A glutamine lies at the heart of this helical site, touched by two heavy-chain loops of the starting antibody Fv. The target is a DUF2524 domain-containing protein from Bacillaceae, possibly just one domain of it.

Target: MATRQSVENCLQQCEEVLRIASDEYTQGAKQEHYNDESYIEAQGLLQTAANEIETLVASGNLQQREQLKLMRNQIQQMQHNMIVLNR

Starting design: VH: QVQLVQSGAEVKKPGASVKVSCKASGYTFIGNDFHWVRQAPGQGLEWIGKINYNNGKTHFNQKFEDRATLTVDRSTSTVYMELSSLRSEDTAVYYCAKTGVLTMKYWGQGTTVTVSS VL: DIQMTQSPSSLSASVGDRVTITCRTSGNVGRKLAWYQQKPGKAPKLLIYNRRFLQDAVPSRFSGSGSGTDYTLTISSLQPEDFATYYCQHYSSRTNTFGGGTKVEIK

Computed backbone of the complex, before any changes:
């Protein structure tokens, strides 16, 4: 079972990752000051967060799983947006 | 909570070396870099270098590259900084810091190193 | 190597004042710019990263802005606990550089 602290830390870091990725997505959508390296770095952070969420969901209690599932949806939506834009 | 606890104060003579430890506790899955930053009395912050906790890769401020060594002991969750060929101008408080997501978020309490004859 | 120039090196201000601190960089650092607060005898505290993102629990009176080589930290209404030294910092995968610091003192 995931600890309360490890789930809280994961969710906090995931929120920071989402803010970073959202900023990169917005810059890419405008096609101004675009930086491929930073964009790819943000995609990597999203994937790392997705992997950790799956690890914690597997061992979480009901409340923890619901929190993590909501975050997973946000991460997956941002991953999708960034893939579609980068085409 | 992420906590970084550093070893105690050191007094050294010129020409000696000092090794400062930084024990990490608390859970994170992003931010694998540990940094060392020093601050001489009355002076600003000076970045020494960093080490990746997982693979041991280092990067240094060129000023310290020849004298600083960073290591990781994963079995004790401890990062070390060793500074050799000490001079009086190396007298400072030495901080370890851990990356949150992008930059230094978690800081140790600092370790005072005094270099005097 | 990126060099960082903070100005002013010190300033005096009263509670309630709007305070602006600037950081000028030798090359374009984009969004890889952070701000730290340090009180005497304490480790630095991260206030802002990614140029404008407030770290958790940092009051909204703090804000960061800028682009290219010119960056600012603004405190919209200075509080008693804000008297401290502030540092800008450029971060990257290889190197990090701090500005020289700005000491904010009570007037």
């Amino acid at each position: 079972m995931a600890t309360r602290q490890s789930v809280e830390n994961c969710l906090q870091q995931c929120e920071e990752v989402l803010r970073i990725a959202s900023d990169e997505y917005t810059q890419g959508a405008k096609q101004e000051h675009y930086n491929d390296e930073s964009y790819i770095e943000a995609q990597g952070l999203l994937q790392t967060a997705a992997n950790e969420i799956e690890t914690l969901v597997a061992s979480g209690n009901l409340q923890q799983r619901e929190q993590l599932k909501l975050m997973r949806n946000q991460i997956q939506q941002m991953q999708h947006n960034m893939i579609v834009l980068n085409r | 909570q992420v906590q970084l606890v550093q070893s105690g104060a050191e007094v050294k003579k010129p020409g000696a070396s000092v090794k400062v430890s930084c024990k990490a506790s608390g859970y994170t899955f992003i931010g694998n870099d540990f940094h060392w930053v020093r601050q001489a009395p009355g002076q600003g912050l000076e970045w020494i270098g960093k080490i990746n906790y997982n693979n041991g890769k280092t990067h240094f401020n060129q000023k310290f590259e020849d004298r600083a060594t960073l290591t990781v002991d994963r079995s004790t969750s401890t990062v070390y900084m060793e500074l050799s060929s000490l001079r009086s101008e190396d007298t400072a408080v030495y901080y370890c810091a851990k990356t949150g997501v992008l930059t230094m978020k978690y800081w140790g309490q600092g370790t005072t190193v005094t270099v005097s004859s | 190597d990126i060099q960082m120039t903070q100005s002013p090196s010190s300033l005096s201000a009263s509670v309630g004042d709007r305070v602006t601190i600037t950081c000028r960089t030798s090359g374009n650092v984009g969004r890889k710019l952070a701000w730290y607060q340090q009180k005497p005898g304490k480790a630095p505290k991260l206030l802002i990263y990614n140029r404008r993102f407030l770290q958790d629990a940092v009051p909204s009176r703090f804000s960061g802005s800028g682009s290219g080589t010119d960056y600012t930290l603004t405190i919209s209404s200075l509080q008693p606990e804000d008297f401290a030294t502030y540092y800008c910092q450029h971060y990257s995968s290889r190197t990090n550089t701090f500005g020289g610091g700005t000491k904010v003192e009570i007037k």

All structures and effects described here are computed predictions, not measurements. Numbering is sequential along each chain. Antibody residues are marked heavy or light, and unmarked residues belong to the target.

That glutamine, Gln13, hydrogen-bonds to the backbone of heavy Phe29, Ile30 and Gly100. Heavy Val101 and Leu102 pack against the hydrophobic Ile20, while basic light-chain residues meet Asp23, Glu24 and Glu41. Each round is compared with the reference, the best design so far.

## Round 1: Two heavy loops

Two changes are made: heavy Gly31 to Glu and heavy Val101 to Ile. The predicted outcome is a decline in binding. In CDR-H3, the isoleucine keeps valine's contacts with Glu16, Ile20 and Leu45. Position 31 makes no lasting contact either way, but neighbouring heavy Ile30 loses its backbone bond to Gln13, perhaps because replacing a flexible glycine shifts CDR-H1.

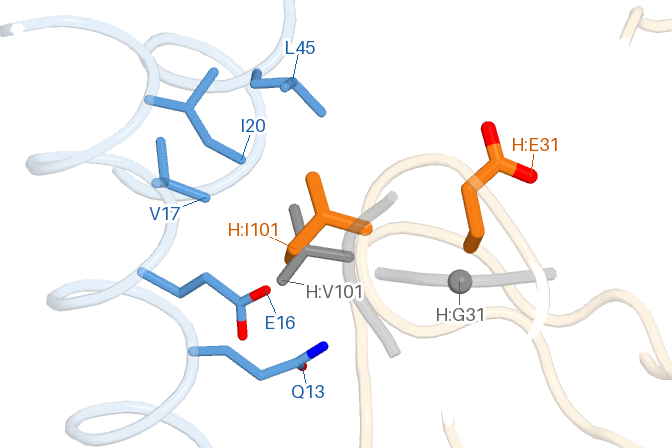
Heavy Val101 to Ile and Gly31 to Glu near Gln13, Ile20 and Leu45, with old side chains gray, new ones orange and target residues blue. Dashes in these pictures mark polar contacts in a single prediction; the text follows the consensus of the predictions, so the two can differ.

## Round 2: CDR-L2

Light Phe53 to His with light Leu54 to Gln appears inconsequential for predicted binding. The histidine trades packing on Arg19 for a hydrogen bond to Asp23, and position 54 loses its backbone bond to Arg19. Gains and losses may roughly cancel, and the reference stays.

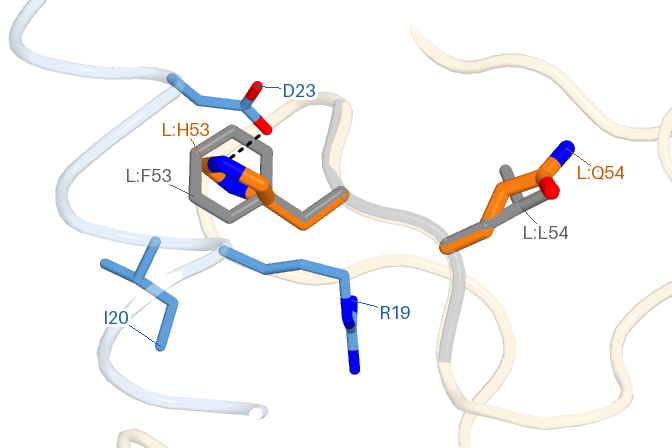
Light Phe53 to His and Leu54 to Gln near Arg19, Ile20 and Asp23, with the old binder overlaid on the new pose.

## Round 3: Beside Asp23

Light Arg52 to Lys with light Gln55 to Ala: a better binder, by prediction. The lysine keeps the salt bridge to Asp23, and the alanine gives up only a faint touch on Glu16. Light Leu54 loses its bond to Arg19, but light Arg51 now also pairs with Asp23, which may explain the gain. Both changes enter the reference.

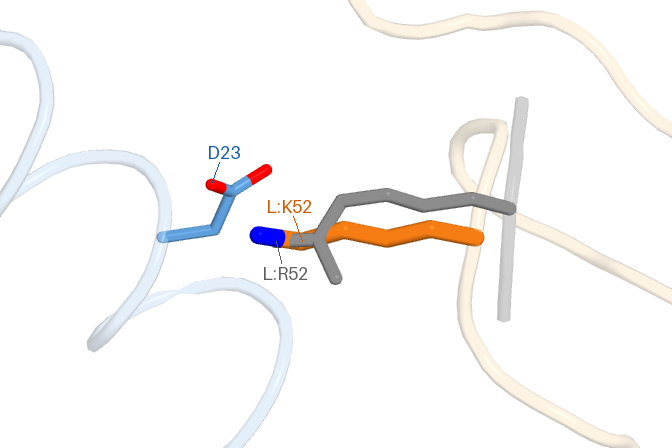
Light Arg52 to Lys beside Asp23.

## Round 4: Exchanging rings

In this binder, heavy Tyr27 to Asn with heavy Val101 to Phe sharply reduces predicted binding. The tyrosine packs on Ser6 and hydrogen-bonds to Glu52 and, through its backbone, Asn9, whereas asparagine only grazes the surface. The phenylalanine adds packing on Gln13, yet heavy Phe29 loses its backbone bond there, possibly through crowding.

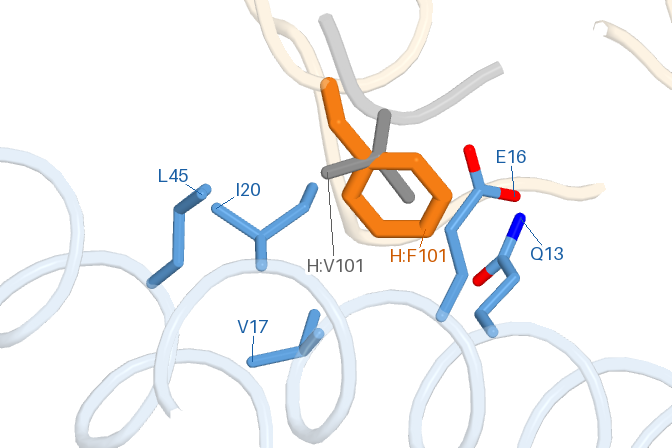
Heavy Val101 to Phe among Gln13, Val17, Ile20 and Leu45.

## Round 5: CDR-H3

Heavy Val101 changes to Leu and heavy Leu102 to Lys. The expected outcome is a steep decline. Both positions lose contact with Leu45. The lysine gains a salt bridge to Glu41, but this seems poor compensation for hydrophobic packing.

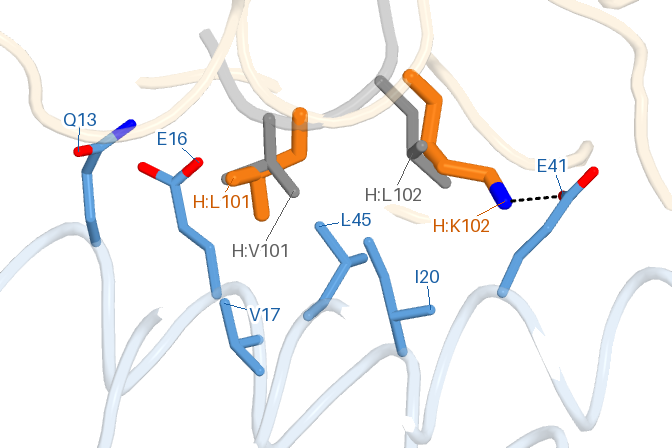
Heavy Val101 to Leu and Leu102 to Lys near Ile20, Glu41 and Leu45.

## Round 6: Arginine and histidine

Heavy Leu102 to Arg with light Phe53 to His appears highly detrimental to modelled binding. Like lysine, the arginine pairs with Glu41 and leaves Leu45, while the histidine drops the contact with Asp23. Because that histidine was tolerated in round 2, though in a different background, suspicion falls on the arginine.

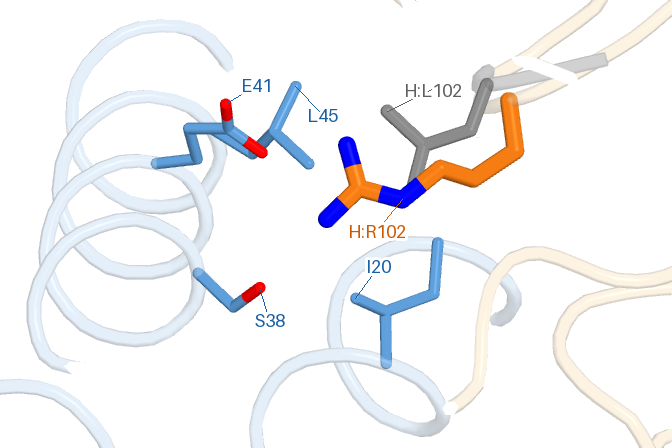
Heavy Leu102 to Arg near Ile20, Glu41 and Leu45.

## Round 7: Glutamate and proline

Heavy Tyr27 to Glu with light Lys52 to Pro: a much worse binder in the prediction. The glutamate keeps only the backbone bond to Asn9. The proline cannot form a salt bridge to Asp23, and light Arg51 loses its own too, so CDR-L2 gives up both charge pairs there.

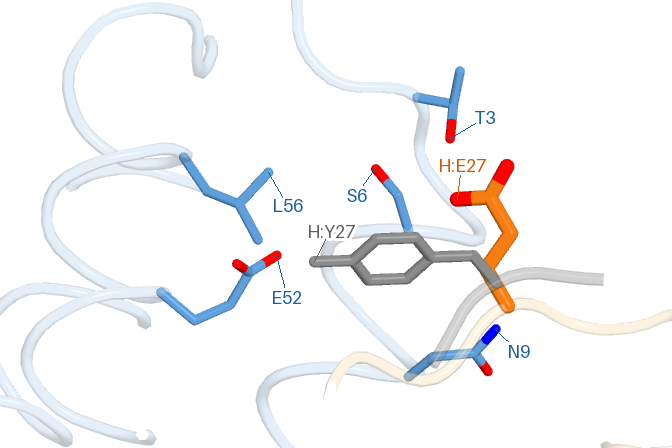
Heavy Tyr27 to Glu near Ser6, Asn9 and Glu52.

## Round 8: Aromatic side chains

Here, heavy Phe29 to His with light Leu54 to Tyr leaves predicted binding about the same. The phenylalanine lies against Cys10, Gln13, Cys14, Thr48, Ala49 and Glu52, while the polar histidine engages only Glu52, through packing and hydrogen bonds. Heavy Tyr27 loses its contacts, but heavy Gly26 and Thr28 find new ones, suggesting that CDR-H1 can settle another way. The new light tyrosine has no stable partner, and the reference stays.

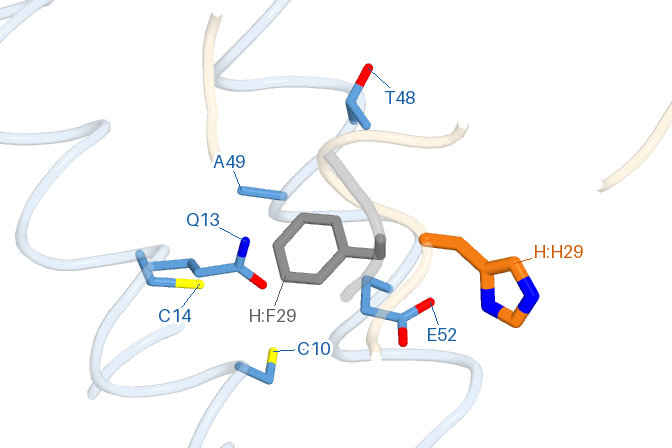
Heavy Phe29 to His near Cys10, Gln13, Thr48 and Glu52.

## Round 9: Framework and CDR-L2

Two changes are made: light Tyr49 to Asp and light Arg51 to Met. The computed outcome is a large decline. The framework tyrosine's hydrogen bond to Arg19 and packing on Ile20 vanish, as does the arginine's bridge to Asp23. Neither replacement makes a lasting contact, and light Arg31 pairing with Asp23 apparently cannot make up the loss.

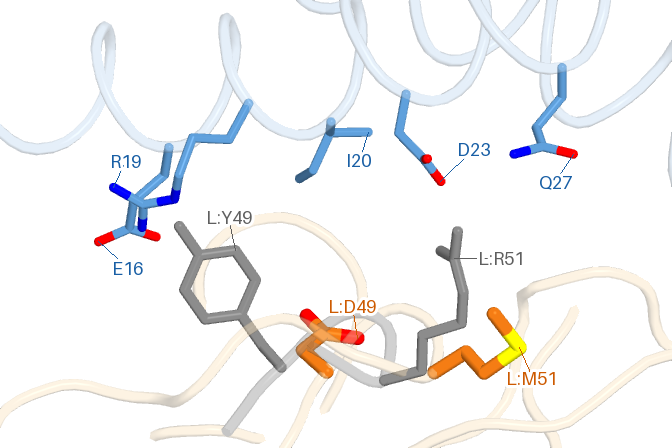
Light Tyr49 to Asp and Arg51 to Met near Arg19, Ile20 and Asp23.

## Round 10: CDR-L1 and CDR-L3

Light Lys32 to Arg with light Ser92 to Asn appears beneficial to predicted binding. The lysine pairs with Glu41 alone, whereas arginine's broader charged group spans Glu24 and Glu41. Light Arg31 also gains a hydrogen bond to Ser38. Position 92 has no lasting contact, making the arginine the likelier cause, though it is not tested alone. Both changes join the reference.

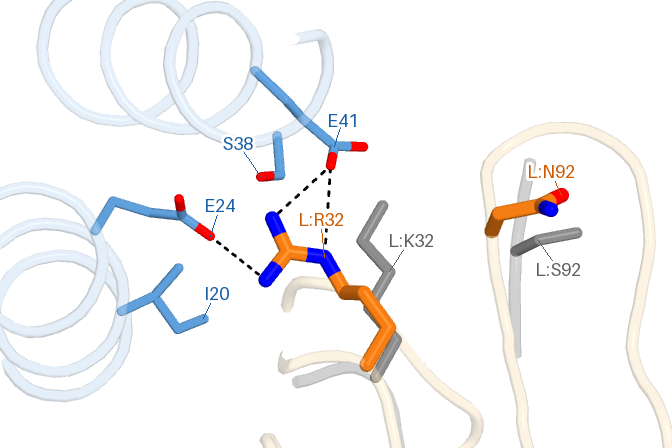
Light Lys32 to Arg and Ser92 to Asn, with Glu24, Ser38 and Glu41.

## Round 11: Tyrosine and glutamine

Heavy Val101 to Tyr with light Arg94 to Gln: a far worse predicted binder. The tyrosine hydrogen-bonds to Glu16 but abandons Val17, Ile20 and Leu45, suggesting it fits poorly where valine sits. The neutral glutamine forfeits a salt bridge to Glu37.

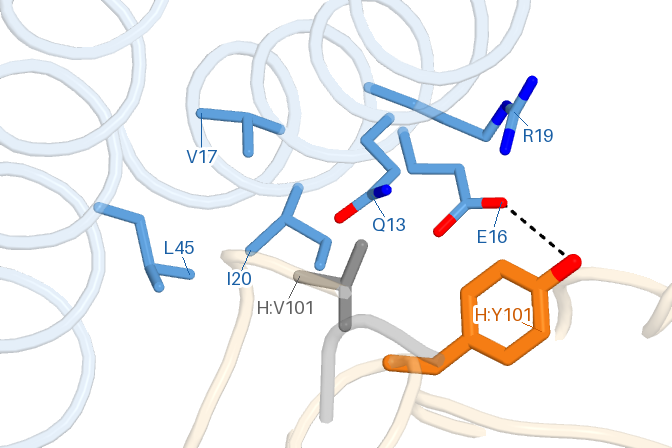
Heavy Val101 to Tyr near Glu16, Val17, Ile20 and Leu45.

## Round 12: Two light arginines

In this binder, light Arg32 to Val with light Arg94 to Lys reduces predicted binding. The short, uncharged valine loses both Glu24 and Glu41. The lysine stays positive yet misses Glu37, so reach and shape may matter alongside charge.

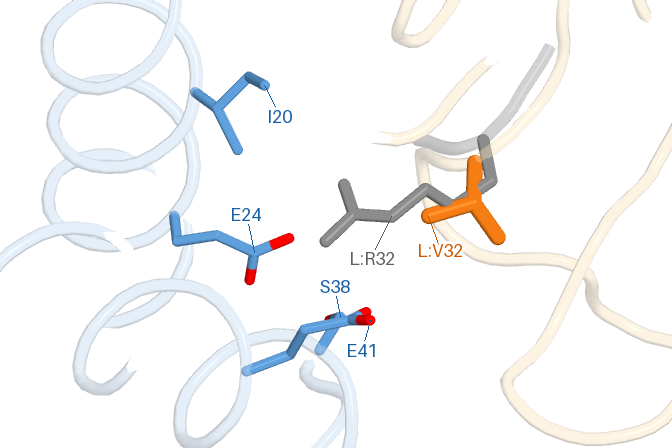
Light Arg32 to Val near Glu24 and Glu41.

## Round 13: Around Ile20

Heavy Leu102 changes to His and light Phe53 to Arg. The predicted outcome is a steep decline, with no reliable pose to inspect. Two hydrophobic side chains become polar, giving up the leucine that covers Ile20 and Leu45 and the ring against Arg19 and Asp23, but the cause remains uncertain.

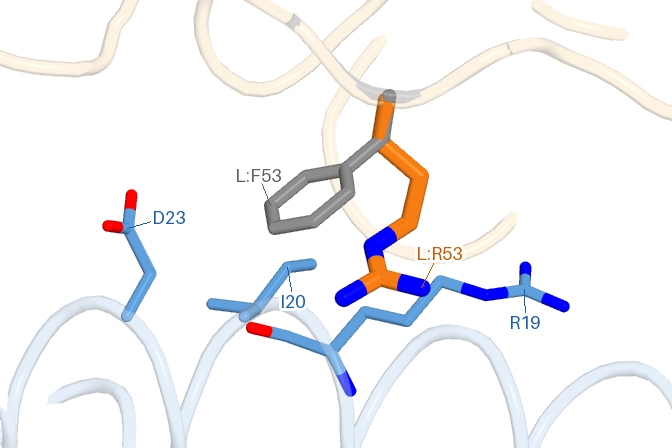
Light Phe53 to Arg near Arg19, Ile20 and Asp23, with the variant overlaid on the earlier design's pose.

## Round 14: Threonine and aspartate

Heavy Ile30 to Thr with light Phe53 to Asp appears strongly detrimental to expected binding. The threonine hydrogen-bonds to Gln13 but lacks isoleucine's packing on Leu45 and Thr48. The aspartate puts a negative charge beside Asp23, where repulsion is likely.

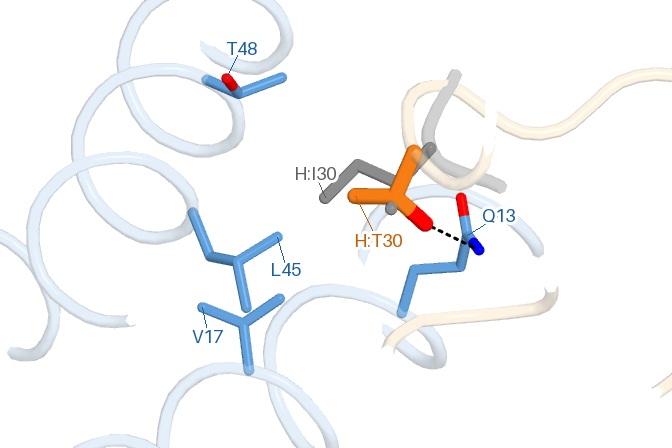
Heavy Ile30 to Thr near Gln13, Leu45 and Thr48.

## Round 15: Around Leu45

Heavy Ile30 to Ser with heavy Val101 to Tyr: a much worse binder, as modelled. The serine keeps the backbone bond to Gln13 but, like threonine, leaves Leu45 and Thr48. The tyrosine now reaches Gln13, Val17 and Leu45 but misses Glu16 and Ile20, and heavy Gly100 loses its bond to Gln13.

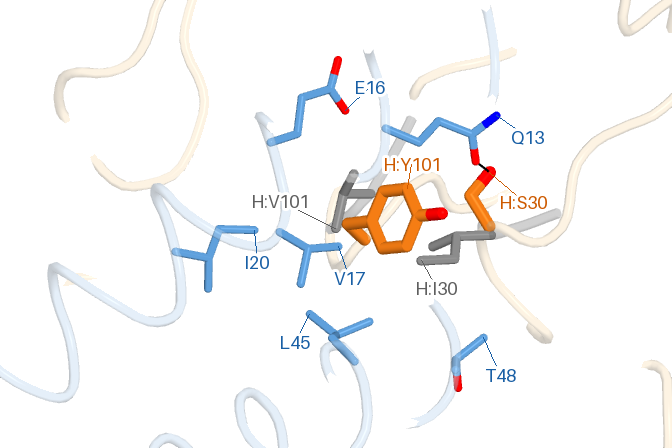
Heavy Val101 to Tyr and Ile30 to Ser near Gln13, Val17, Leu45 and Thr48.

## Round 16: Tyrosine and asparagine

Here, heavy Val101 to Tyr with light Lys52 to Asn greatly reduces predicted binding. The tyrosine turns to Glu16 and Arg19, away from the hydrophobic patch, and the asparagine loses the bridge to Asp23. This tyrosine has fared badly with three different partners, which suggests it is itself a liability.

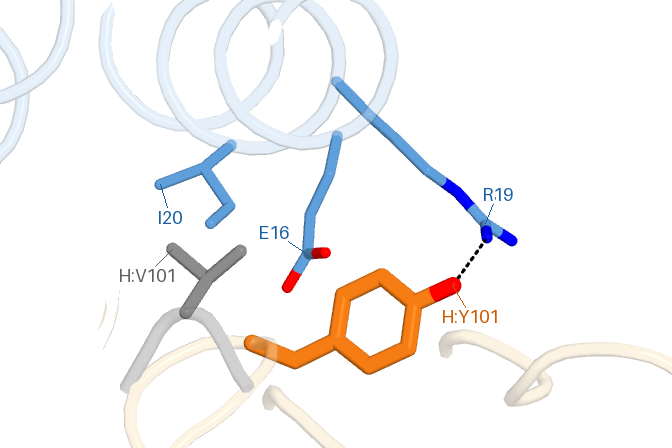
Heavy Val101 to Tyr near Glu16, Arg19 and Ile20, with the old binder overlaid on the new pose.

## Round 17: Proline and glutamate

Two changes are made: heavy Tyr27 to Pro and light Asp56 to Glu. The predicted outcome is essentially no change. The glutamate preserves the hydrogen bond to Gln12. The proline only brushes Asn9, but heavy Phe29 shifts from Gln13 to Ser6 and heavy Ile30 gains Ala49. The tyrosine thus seems replaceable, and the declines in rounds 4 and 7 may owe much to the accompanying changes. The reference stays.

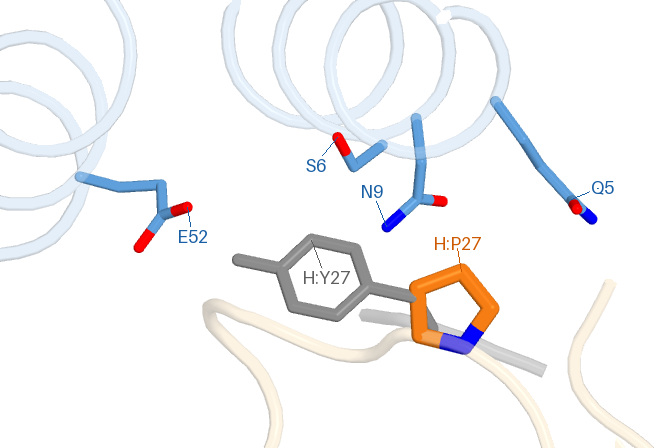
Heavy Tyr27 to Pro near Ser6, Asn9 and Glu52.

## Round 18: Near Glu41

Light Arg32 to Asn with light Ser93 to Tyr appears detrimental to predicted binding. The asparagine, like valine, loses both salt bridges. The tyrosine packs on Glu41, where serine only grazed Glu37, but this seems a weak substitute for charge pairing.

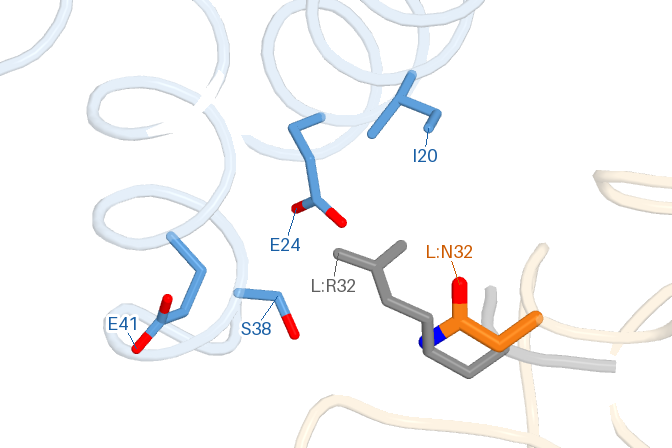
Light Arg32 to Asn near Glu24 and Glu41.

## The resulting design

The best design is the round 10 reference, carrying light Lys32 to Arg, Arg52 to Lys, Gln55 to Ala and Ser92 to Asn. It is predicted to bind far better than the start, with a confidently modelled interface.

Final design: VH: QVQLVQSGAEVKKPGASVKVSCKASGYTFIGNDFHWVRQAPGQGLEWIGKINYNNGKTHFNQKFEDRATLTVDRSTSTVYMELSSLRSEDTAVYYCAKTGVLTMKYWGQGTTVTVSS VL: DIQMTQSPSSLSASVGDRVTITCRTSGNVGRRLAWYQQKPGKAPKLLIYNRKFLADAVPSRFSGSGSGTDYTLTISSLQPEDFATYYCQHYNSRTNTFGGGTKVEIK

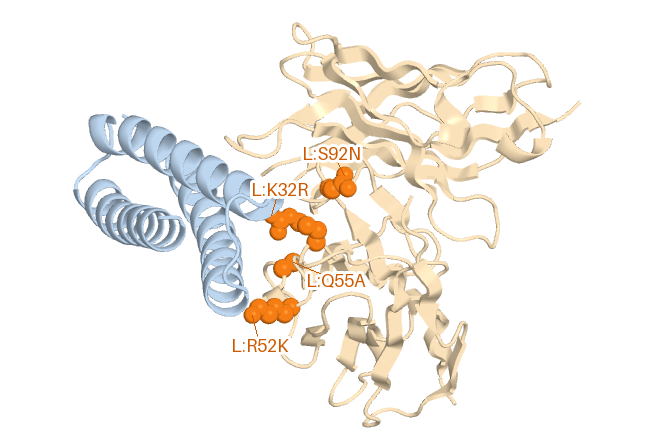
The whole final complex, with the target pale blue, the binder pale orange and side chains that differ from the start as orange spheres.

## What the target wants

Because changes come in pairs, lessons about single positions are inferences. The predictions favor a compact hydrophobic core over Val17, Ile20 and Leu45, formed by heavy Ile30, Val101 and Leu102, with backbone hydrogen bonds to Gln13 beside it. Light Tyr49 and a ring at light 53 extend the packing toward Arg19. Heavy 27 and 29 can tolerate some substitution, apparently because their loop rearranges.

Around this core, the predictions favor long, positive side chains: light Arg51 and Lys52 at Asp23, light Arg31 and Arg32 across Glu24, Asp36 and Glu41, light Arg94 at Glu37 and heavy Lys105 at Glu16. They disfavor anything larger than valine at heavy 101, polar or charged residues at heavy 30 and 102, an acid beside Asp23, and neutral replacements for the light chain's salt bridges.